The target is a polymerase beta nucleotidyltransferase domain-containing protein from Bacteroidota: MIKLSIPPQKHFDHYLFGSILYSENPSDIDIAIIYDKKFISLQDAIHYRHKLIERLSEFTPLEIDTILLSKEEEIEVEFLSNAKHLKI

The starting nanobody, numbered sequentially rather than by an antibody scheme, is: QLQLVESGGGLVQPGGSLRLSCEASGSVSRIRMTAWYRQAPGKQRELVAWILYDGAIRYADSVKGRFTISRDNAKNTVYLQMNSLRPEDTAIYYCAAGLRGFSFSDLHWGKGTPVTVSS

Structure prediction before any mutation:
Amino acid sequence: MIKLSIPPQKHFDHYLFGSILYSENPSDIDIAIIYDKKFISLQDAIHYRHKLIERLSEFTPLEIDTILLSKEEEIEVEFLSNAKHLKI
Amino acid sequence: QLQLVESGGGLVQPGGSLRLSCEASGSVSRIRMTAWYRQAPGKQRELVAWILYDGAIRYADSVKGRFTISRDNAKNTVYLQMNSLRPEDTAIYYCAAGLRGFSFSDLHWGKGTPVTVSS
């Protein structure tokens, strides 16, 4: 398992998902970023995501691929509820 | 650029079946998730089902046991098999895709295929 550390960020949660959880040779690192839209606008969440990818890319040659959703969107689509994941 | 083309909609009686197809072309290798949404007149668009690149699947509660999402990677096509159709399933059905780096607020959308369930 590839070990990643993401510093805590208020109103954001981060989850690994996808092939990195079960493949010995993943092509990329998939991260679901959940934000609380009561406090964070979509535009600010997108900005945070770009900065996070930039920072994490310094520590791995693998491509960092993200999905972004609010807590309300997760309730509707149940992405994390129905996909294998690991909170980081 | 990615294009999504839905087909298979039409008029059907209650209890009937339809199979919708969503054929993707263009940047298909970048697709991480494909979903079906629907929008009835006067209502908000709602999720019907999604399928993730690794095979994970989610159905809305209202369609569980009646609808089946599936994928044929050789044809770049995602299907929605709709059985035991009800009048409340009447809607325009949209295929949507999330590419690498997607957000659920910014999916790629097809133009939709109408489904009418009526006597």
């Amino acid at each position: 398992m590839i070990k990643l550390s993401i510093p805590p960020q208020k109103h954001f949660d981060h989850y690994l998902f996808g092939s990195i959880l079960y493949s010995e040779n993943p092509s990329d690192i998939d991260i679901a970023i959940i934000y609380d839209k009561k406090f964070i606008s979509l535009q600010d969440a997108i900005h945070y995501r770009h900065k996070l990818i930039e920072r994490l890319s310094e520590f791995t040659p693998l491509e960092i691929d993200t999905i972004l959703l609010s807590k309300e969107e997760e309730i509707e689509v149940e992405f994390l509820s129905n996909a294998k994941h690991l909170k980081i | 650029q990615l294009q999504l083309v839905e087909s298979g909609g039409g008029l059907v009686q209650p209890g009937g079946s339809l199979r919708l197809s969503c054929e993707a072309s263009g940047s298909v290798s970048r697709i991480r998730m494909t979903a079906w949404y629907r929008q009835a007149p006067g209502k908000q668009r709602e999720l019907v089902a999604w399928i993730l690149y690794d095979g994970a699947i989610r159905y809305a509660d209202s369609v569980k046991g009646r609808f089946t999402i599936s994928r044929d990677n050789a044809k770049n096509t995602v299907y929605l098999q709709m059985n035991s159709l009800r009048p409340e399933d009447t809607a325009i059905y949209y295929c949507a895709a999330g590419l690498r780096g997607f957000s659920f607020s910014d999916l790629h959308w097809g133009k939709g295929t109408p489904v009418t369930v009526s006597s």

All structures and outcomes below come from computational prediction, not from experiment.

The first mutant, F104H, alters CDR3, where Phe104 lies against target Ile67, Leu69, Val77 and Phe79 and shares a backbone hydrogen bond with Leu68. With F104H, the predicted association with the target deteriorates sharply. The histidine cannot be placed reliably, but a smaller, polar ring probably suits this hydrophobic patch poorly. The starting design remains the parent, the best design so far.

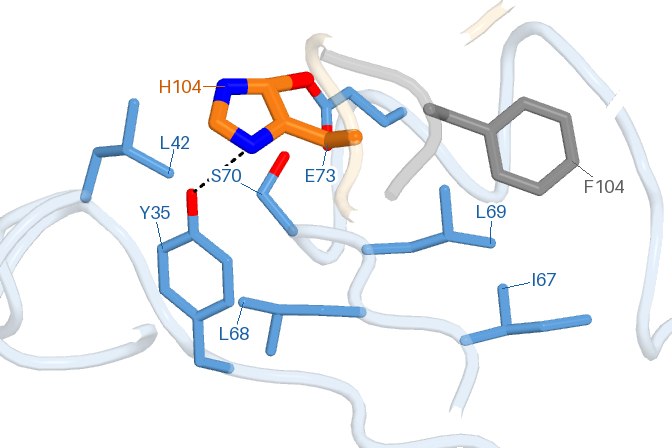
F104H beside target Ile67, Leu68, Leu69 and Glu73, with the old side chain gray, the new one orange and target residues blue. Only one of the repeated predictions is pictured each time, with dashes for its possible hydrogen bonds; the text counts only contacts that most of the models share.

In CDR2, R58K replaces an arginine that touches target Val77, Glu78 and Asn82 and forms a salt bridge with Glu78. Modeling suggests that the binder gains affinity, and this mutant becomes the parent. Lys58 keeps the salt bridge and the Asn82 contact but leaves Val77. The charge pair apparently needs no broad guanidinium group, although the contacts do not explain the gain.

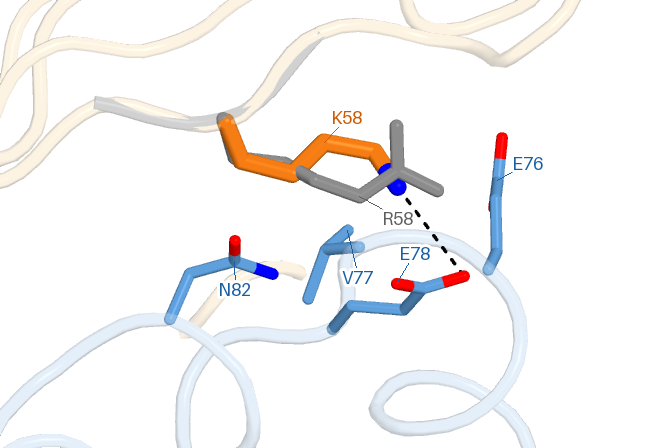
R58K with target Glu76, Val77, Glu78 and Asn82.

F102Y adds a hydroxyl to a CDR3 residue that rests on target Ile67 and pairs its backbone with Leu68. Per the model, binding moves downward relative to the parent. Tyr102 preserves both interactions, while binder Leu52 loses contact with target Phe17. The hydroxyl may be awkward to accommodate in these nonpolar surroundings.

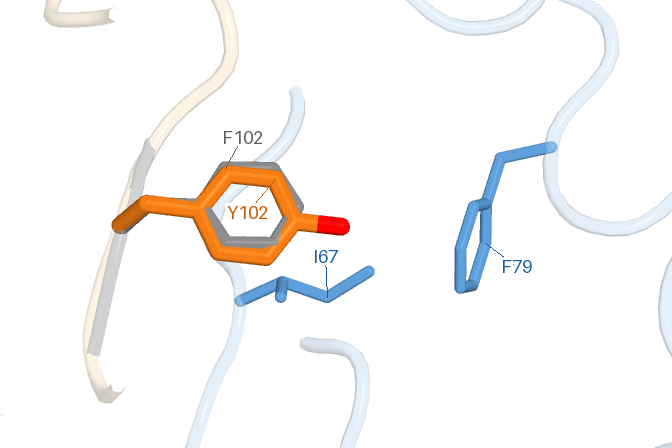
F102Y near target Ile67 and Phe79.

F102W places a larger ring at the same site against target Ile67. This replacement is expected to leave the strength of the complex about unchanged, and it is not carried forward. Trp102 additionally reaches target Phe79, but binder Gly101, Phe104 and Ser105 lose hydrogen bonds to target Thr66, Leu68 and Glu73, respectively. The extra packing plausibly offsets a less well seated loop.

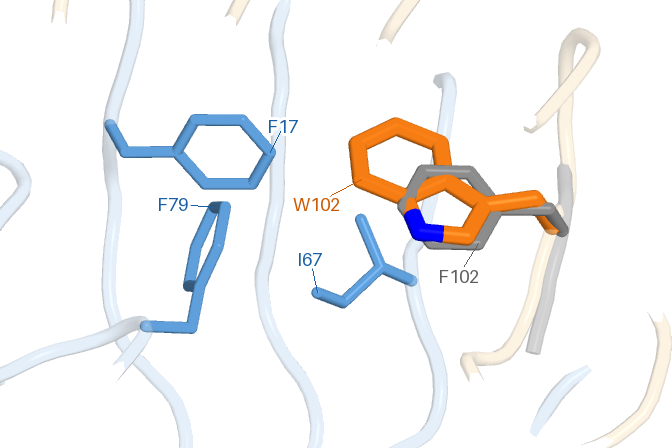
F102W among target Phe17, Ile67 and Phe79.

F104P removes the phenylalanine that, in this parent, contacts target Leu69, Val77 and Phe79 and bonds to the Leu68 backbone. The mutant's computed affinity is far lower than the parent's. No dependable binding geometry emerges. Proline has neither an aromatic ring nor a backbone NH, so both packing and backbone pairing could suffer.

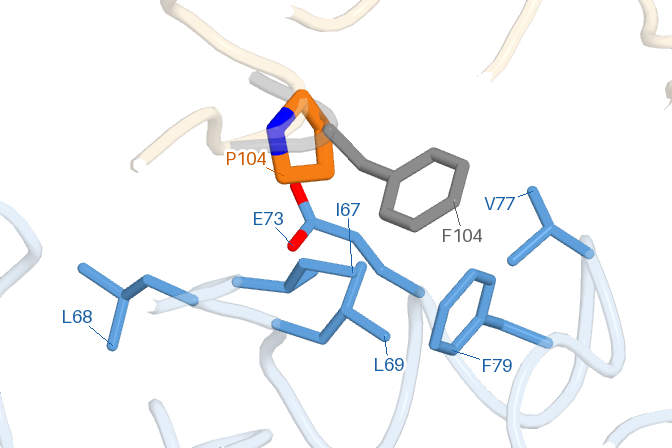
F104P with target Leu68, Leu69, Val77 and Phe79.

S103W enlarges a CDR3 serine whose only partner is target Leu68. With S103W, the modeled association seems to hold, and the parent is retained. The indole spreads across target Leu42, Ile46, Arg49 and Leu68, while binder Ser105 loses its hydrogen bond to target Glu73. There appears to be room for bulk here, but covering more surface brings no net benefit.

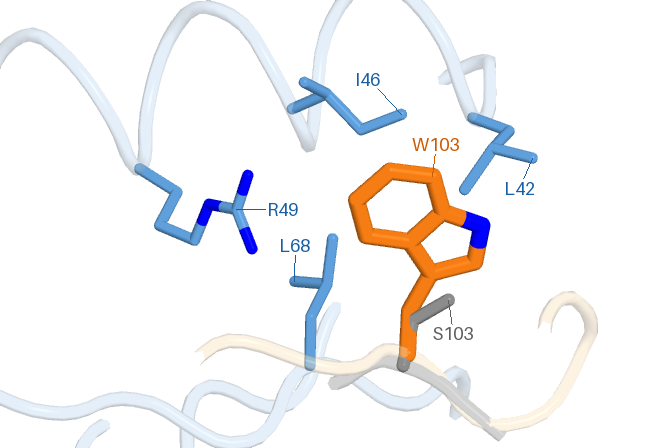
S103W beside target Leu42, Ile46, Arg49 and Leu68.

In CDR1, R32Q neutralizes an arginine that forms salt bridges with target Asp28, Asp30 and Asp65. Modeling suggests that the binder loses affinity. Gln32 touches target Ile67 instead, and although binder Arg100 takes up a salt bridge with Asp65, binder Gly101 loses its hydrogen bond to that aspartate. A neutral amide is probably an inadequate partner for the clustered carboxylates.

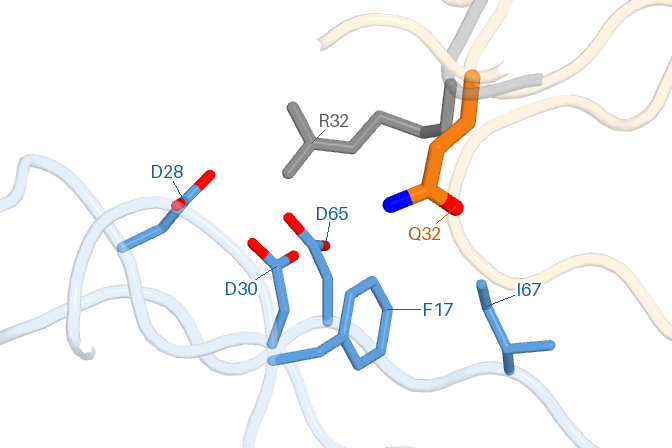
R32Q with target Asp28, Asp30, Asp65 and Ile67.

R32E reverses the charge of the same arginine facing the target's aspartates. Predicted binding falls below that of the parent. Glu32 sits close to target Asp30 and Asp65, and binder Tyr53 loses its hydrogen bond to Asp30. Repulsion may contribute, but the missing positive charge is what this mutant shares with R32Q.

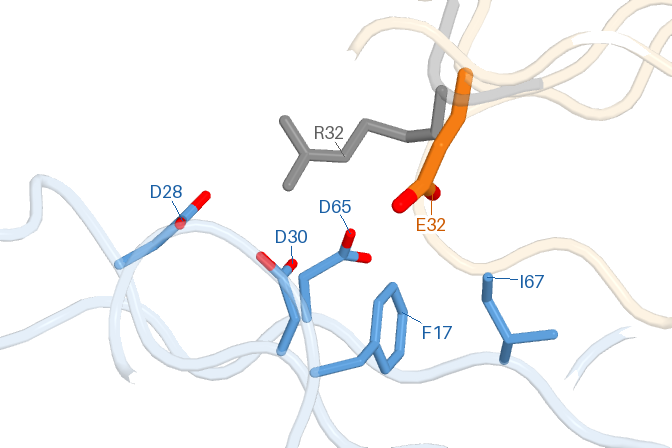
R32E with target Asp28, Asp30 and Asp65.

G101N gives a side chain to a CDR3 glycine whose backbone hydrogen-bonds to target Arg49, Asp65 and Thr66. The replacement is expected to strengthen the complex, and R58K/G101N becomes the parent. Asn101 keeps those bonds and adds others to the backbone and side chain of Thr66. The backbone of binder Phe102 now also engages target Arg49 and Thr66, which suggests that the compact amide helps seat the loop along the target's strand.

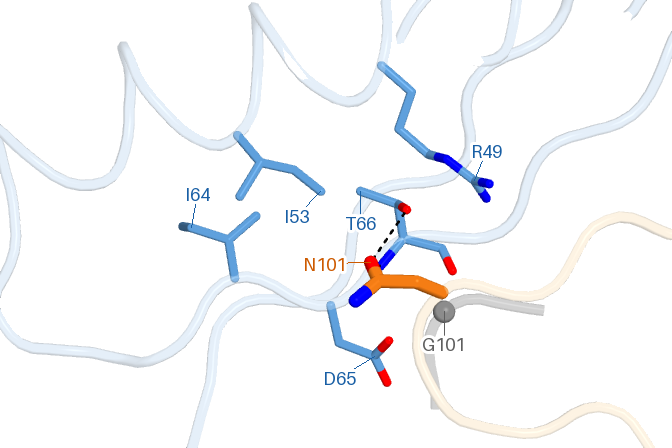
G101N among target Arg49, Asp65 and Thr66.

F102Y is next made in this parent, where Phe102 touches target Ile67 and bonds through its backbone to Arg49, Thr66 and Leu68. The mutant's predicted affinity is much lower. Tyr102 retains all these contacts, and binder framework residue Leu47 loses a backbone hydrogen bond to target Glu76. The contacts do not account for so large a drop. Since tryptophan is tolerated in the earlier parent, the hydroxyl is a likelier cause than size.

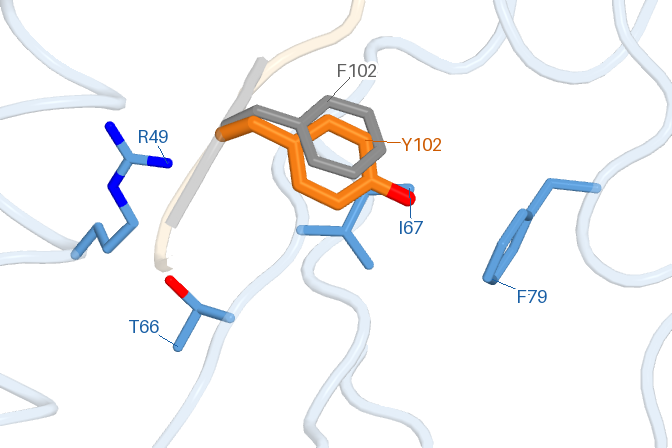
F102Y with target Arg49, Thr66, Ile67 and Phe79.

L52Y introduces an aromatic ring where CDR2 Leu52 meets target Phe17 and Phe79. With L52Y, the computed association stays about level, and the parent stands. Tyr52 keeps both partners and adds target Ile67, but its binder neighbor Tyr53 loses the hydrogen bond to target Asp30. The gain and the loss may cancel.

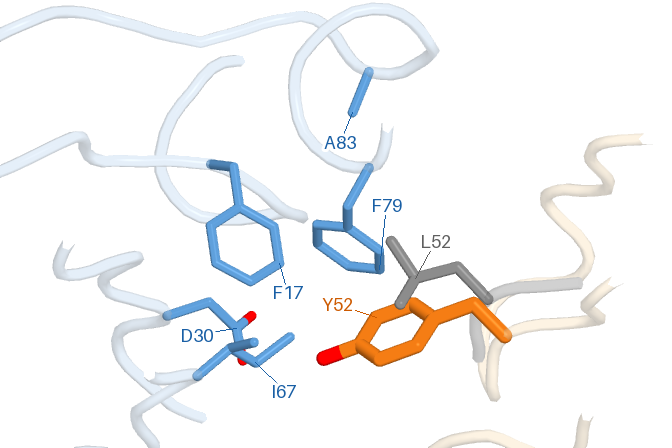
L52Y near target Phe17, Asp30, Ile67 and Phe79.

A56G removes the methyl group of a CDR2 alanine that only grazes target Asn82. Per the model, binding moves downward. Gly56 has no persistent contact with the target. So marginal a contact hardly explains the result, and added flexibility in the loop may be the real cost.

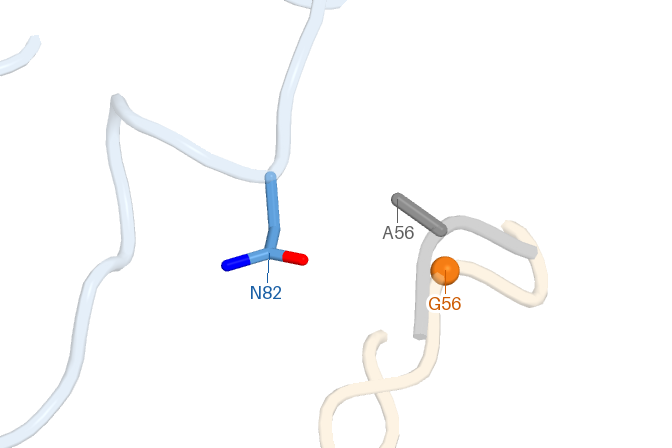
A56G beside target Asn82.

N101L exchanges the asparagine bonded to target Arg49, Asp65 and Thr66 for a nonpolar residue of similar size. It is expected to weaken the complex. Leu101 lies against Asp65 and Thr66 but cannot make the side-chain hydrogen bonds. Binder Arg100 also loses its salt bridge to target Asp28, and binder Phe102 its bond to target Arg49. Filling the space therefore seems insufficient without the amide.

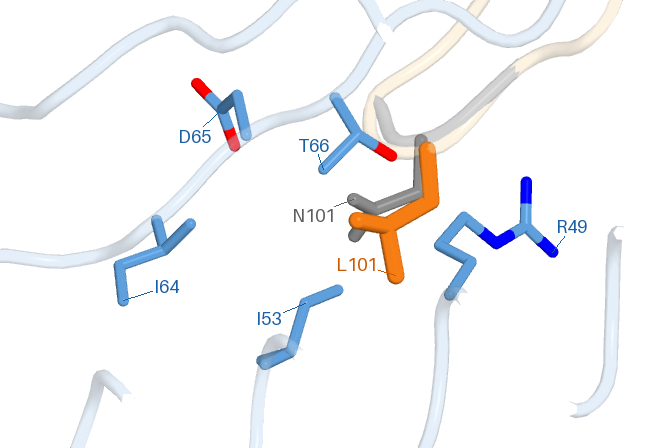
N101L among target Arg49, Asp65 and Thr66.

M33L changes a CDR1 methionine that makes no consistent contact with the target. The mutant's modeled affinity is higher, and M33L/R58K/G101N becomes the parent. Leu33 reaches target Phe79, a ring also contacted by binder Trp50, Leu52 and Phe104. The branched, less flexible side chain probably fills out this hydrophobic cluster.

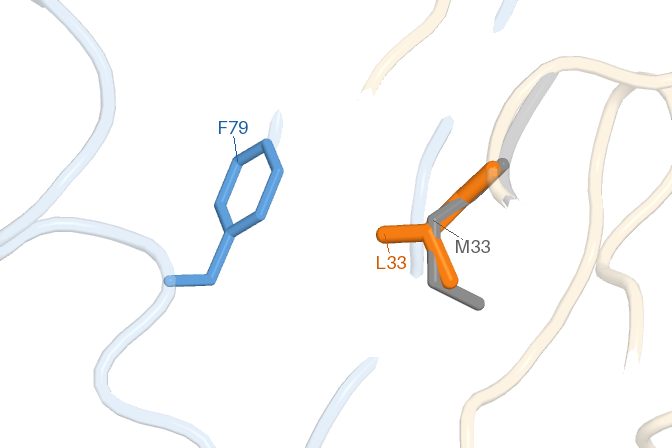
M33L beside target Phe79.

L33K puts a charged residue in place of that leucine against target Phe79. With L33K, the predicted association deteriorates severely. The model finds no reliable arrangement, so new contacts cannot be assigned. Burying a charge among nonpolar side chains is a likely penalty.

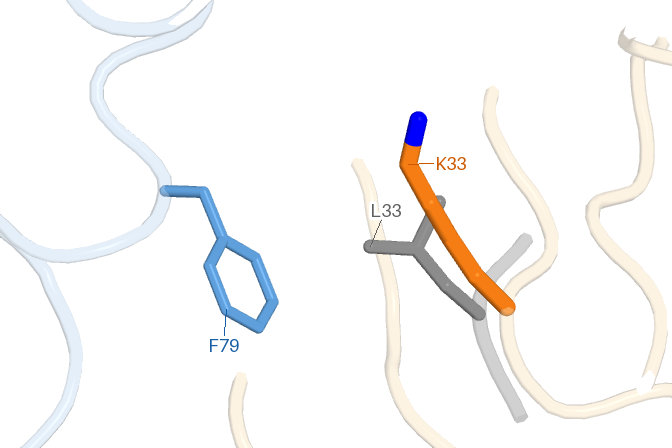
L33K beside target Phe79.

F104N substitutes a small amide for the ring that covers target Ile67, Leu69, Val77 and Phe79. Modeling suggests a large loss of affinity. Asn104 touches only target Glu73, and both the hydrophobic contacts and the backbone bond to Leu68 disappear. Binder Leu47 and Ser105 also lose contacts with target Glu76 and Leu42, respectively. Together with the histidine and proline mutants, this points to Phe104 as a hydrophobic anchor.

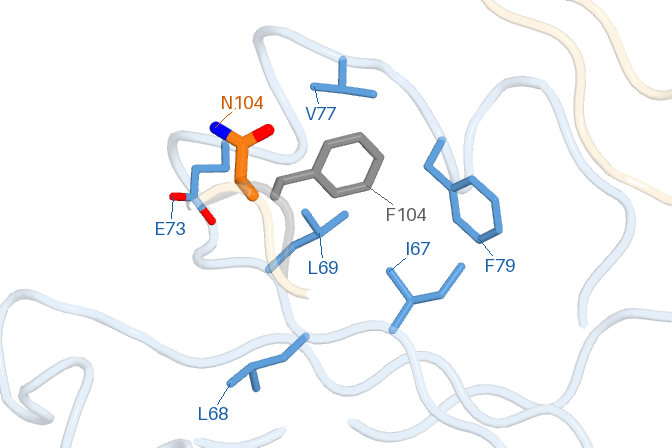
F104N with target Ile67, Leu69, Glu73, Val77 and Phe79.

R32P places proline where the arginine bridges target Asp28, Asp30 and Asp65. Computed binding declines relative to the parent. Pro32 merely brushes Asp65. Binder Arg30 forms substitute salt bridges with Asp28 and Asp65, while binder Arg100 loses its own with Asp28. The acidic patch thus seems to recruit another cation, without full compensation.

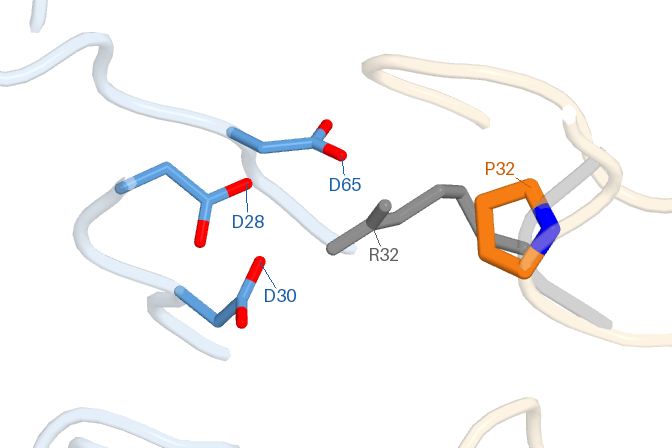
R32P with target Asp28, Asp30 and Asp65.

N101H brings an imidazole to the site where asparagine bonds to target Arg49, Asp65 and Thr66. The complex is expected to weaken. His101 still hydrogen-bonds to Arg49 and Thr66 and reaches target Ile53 and Ile64, but it loses the bond to Asp65. Binder Arg100 gives up its salt bridge to target Asp28, and binder Ser105 its contact with target Leu42 and its backbone bond to Glu73. Polarity alone seems insufficient, perhaps because the larger ring shifts the surrounding loop.

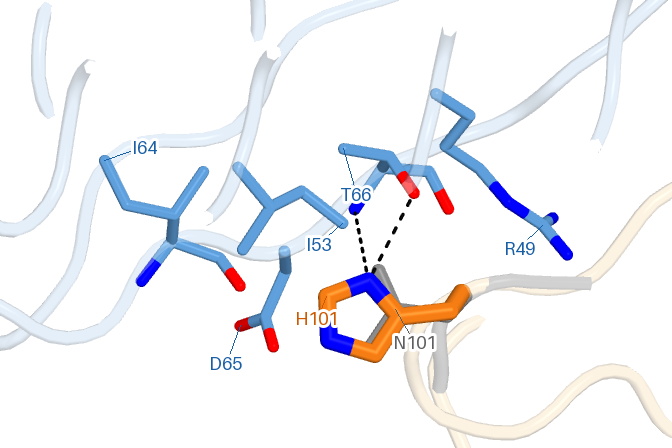
N101H among target Arg49, Ile53, Ile64, Asp65 and Thr66.

The best design of the series is M33L/R58K/G101N, which has a confidently modeled interface and is predicted to bind far better than the starting nanobody: QLQLVESGGGLVQPGGSLRLSCEASGSVSRIRLTAWYRQAPGKQRELVAWILYDGAIKYADSVKGRFTISRDNAKNTVYLQMNSLRPEDTAIYYCAAGLRNFSFSDLHWGKGTPVTVSS

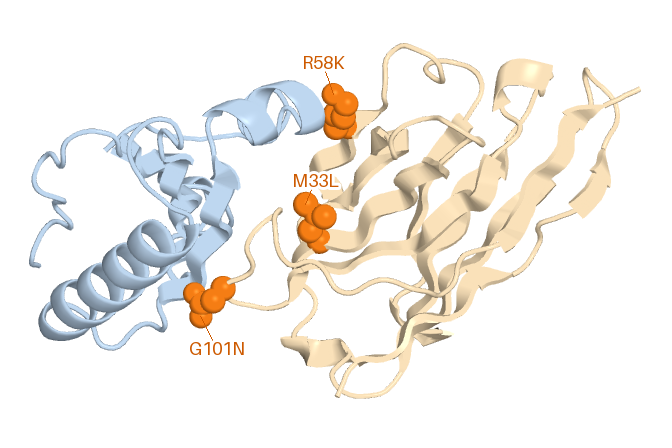
The final complex, with the target pale blue, the binder pale orange and the M33L/R58K/G101N side chains as orange spheres.

The predictions favor a binder whose CDR3 backbone pairs with the target strand at Thr66 and Leu68. On the binder, this pairing is best accompanied by a compact hydrogen-bonding amide at position 101, an aromatic ring without a hydroxyl at 102, and phenylalanine at 104 to cover target Ile67, Leu69, Val77 and Phe79. Binder Leu33, Trp50 and Leu52 complete the nonpolar surroundings of target Phe79. Positive charges suit the acidic sites, with binder Arg32 facing target Asp28, Asp30 and Asp65, binder Arg100 facing target Asp28 and Glu63, and binder Lys58 facing target Glu78.

The same predictions disfavor polar residues or proline at binder position 104, lysine at 33, loss of the positive charge at 32, tyrosine at 102, leucine or histidine in place of Asn101, and glycine at 56. Tyrosine at 52 and tryptophan at 102 or 103 are tolerated without predicted benefit, each adding packing while hydrogen bonding is lost nearby.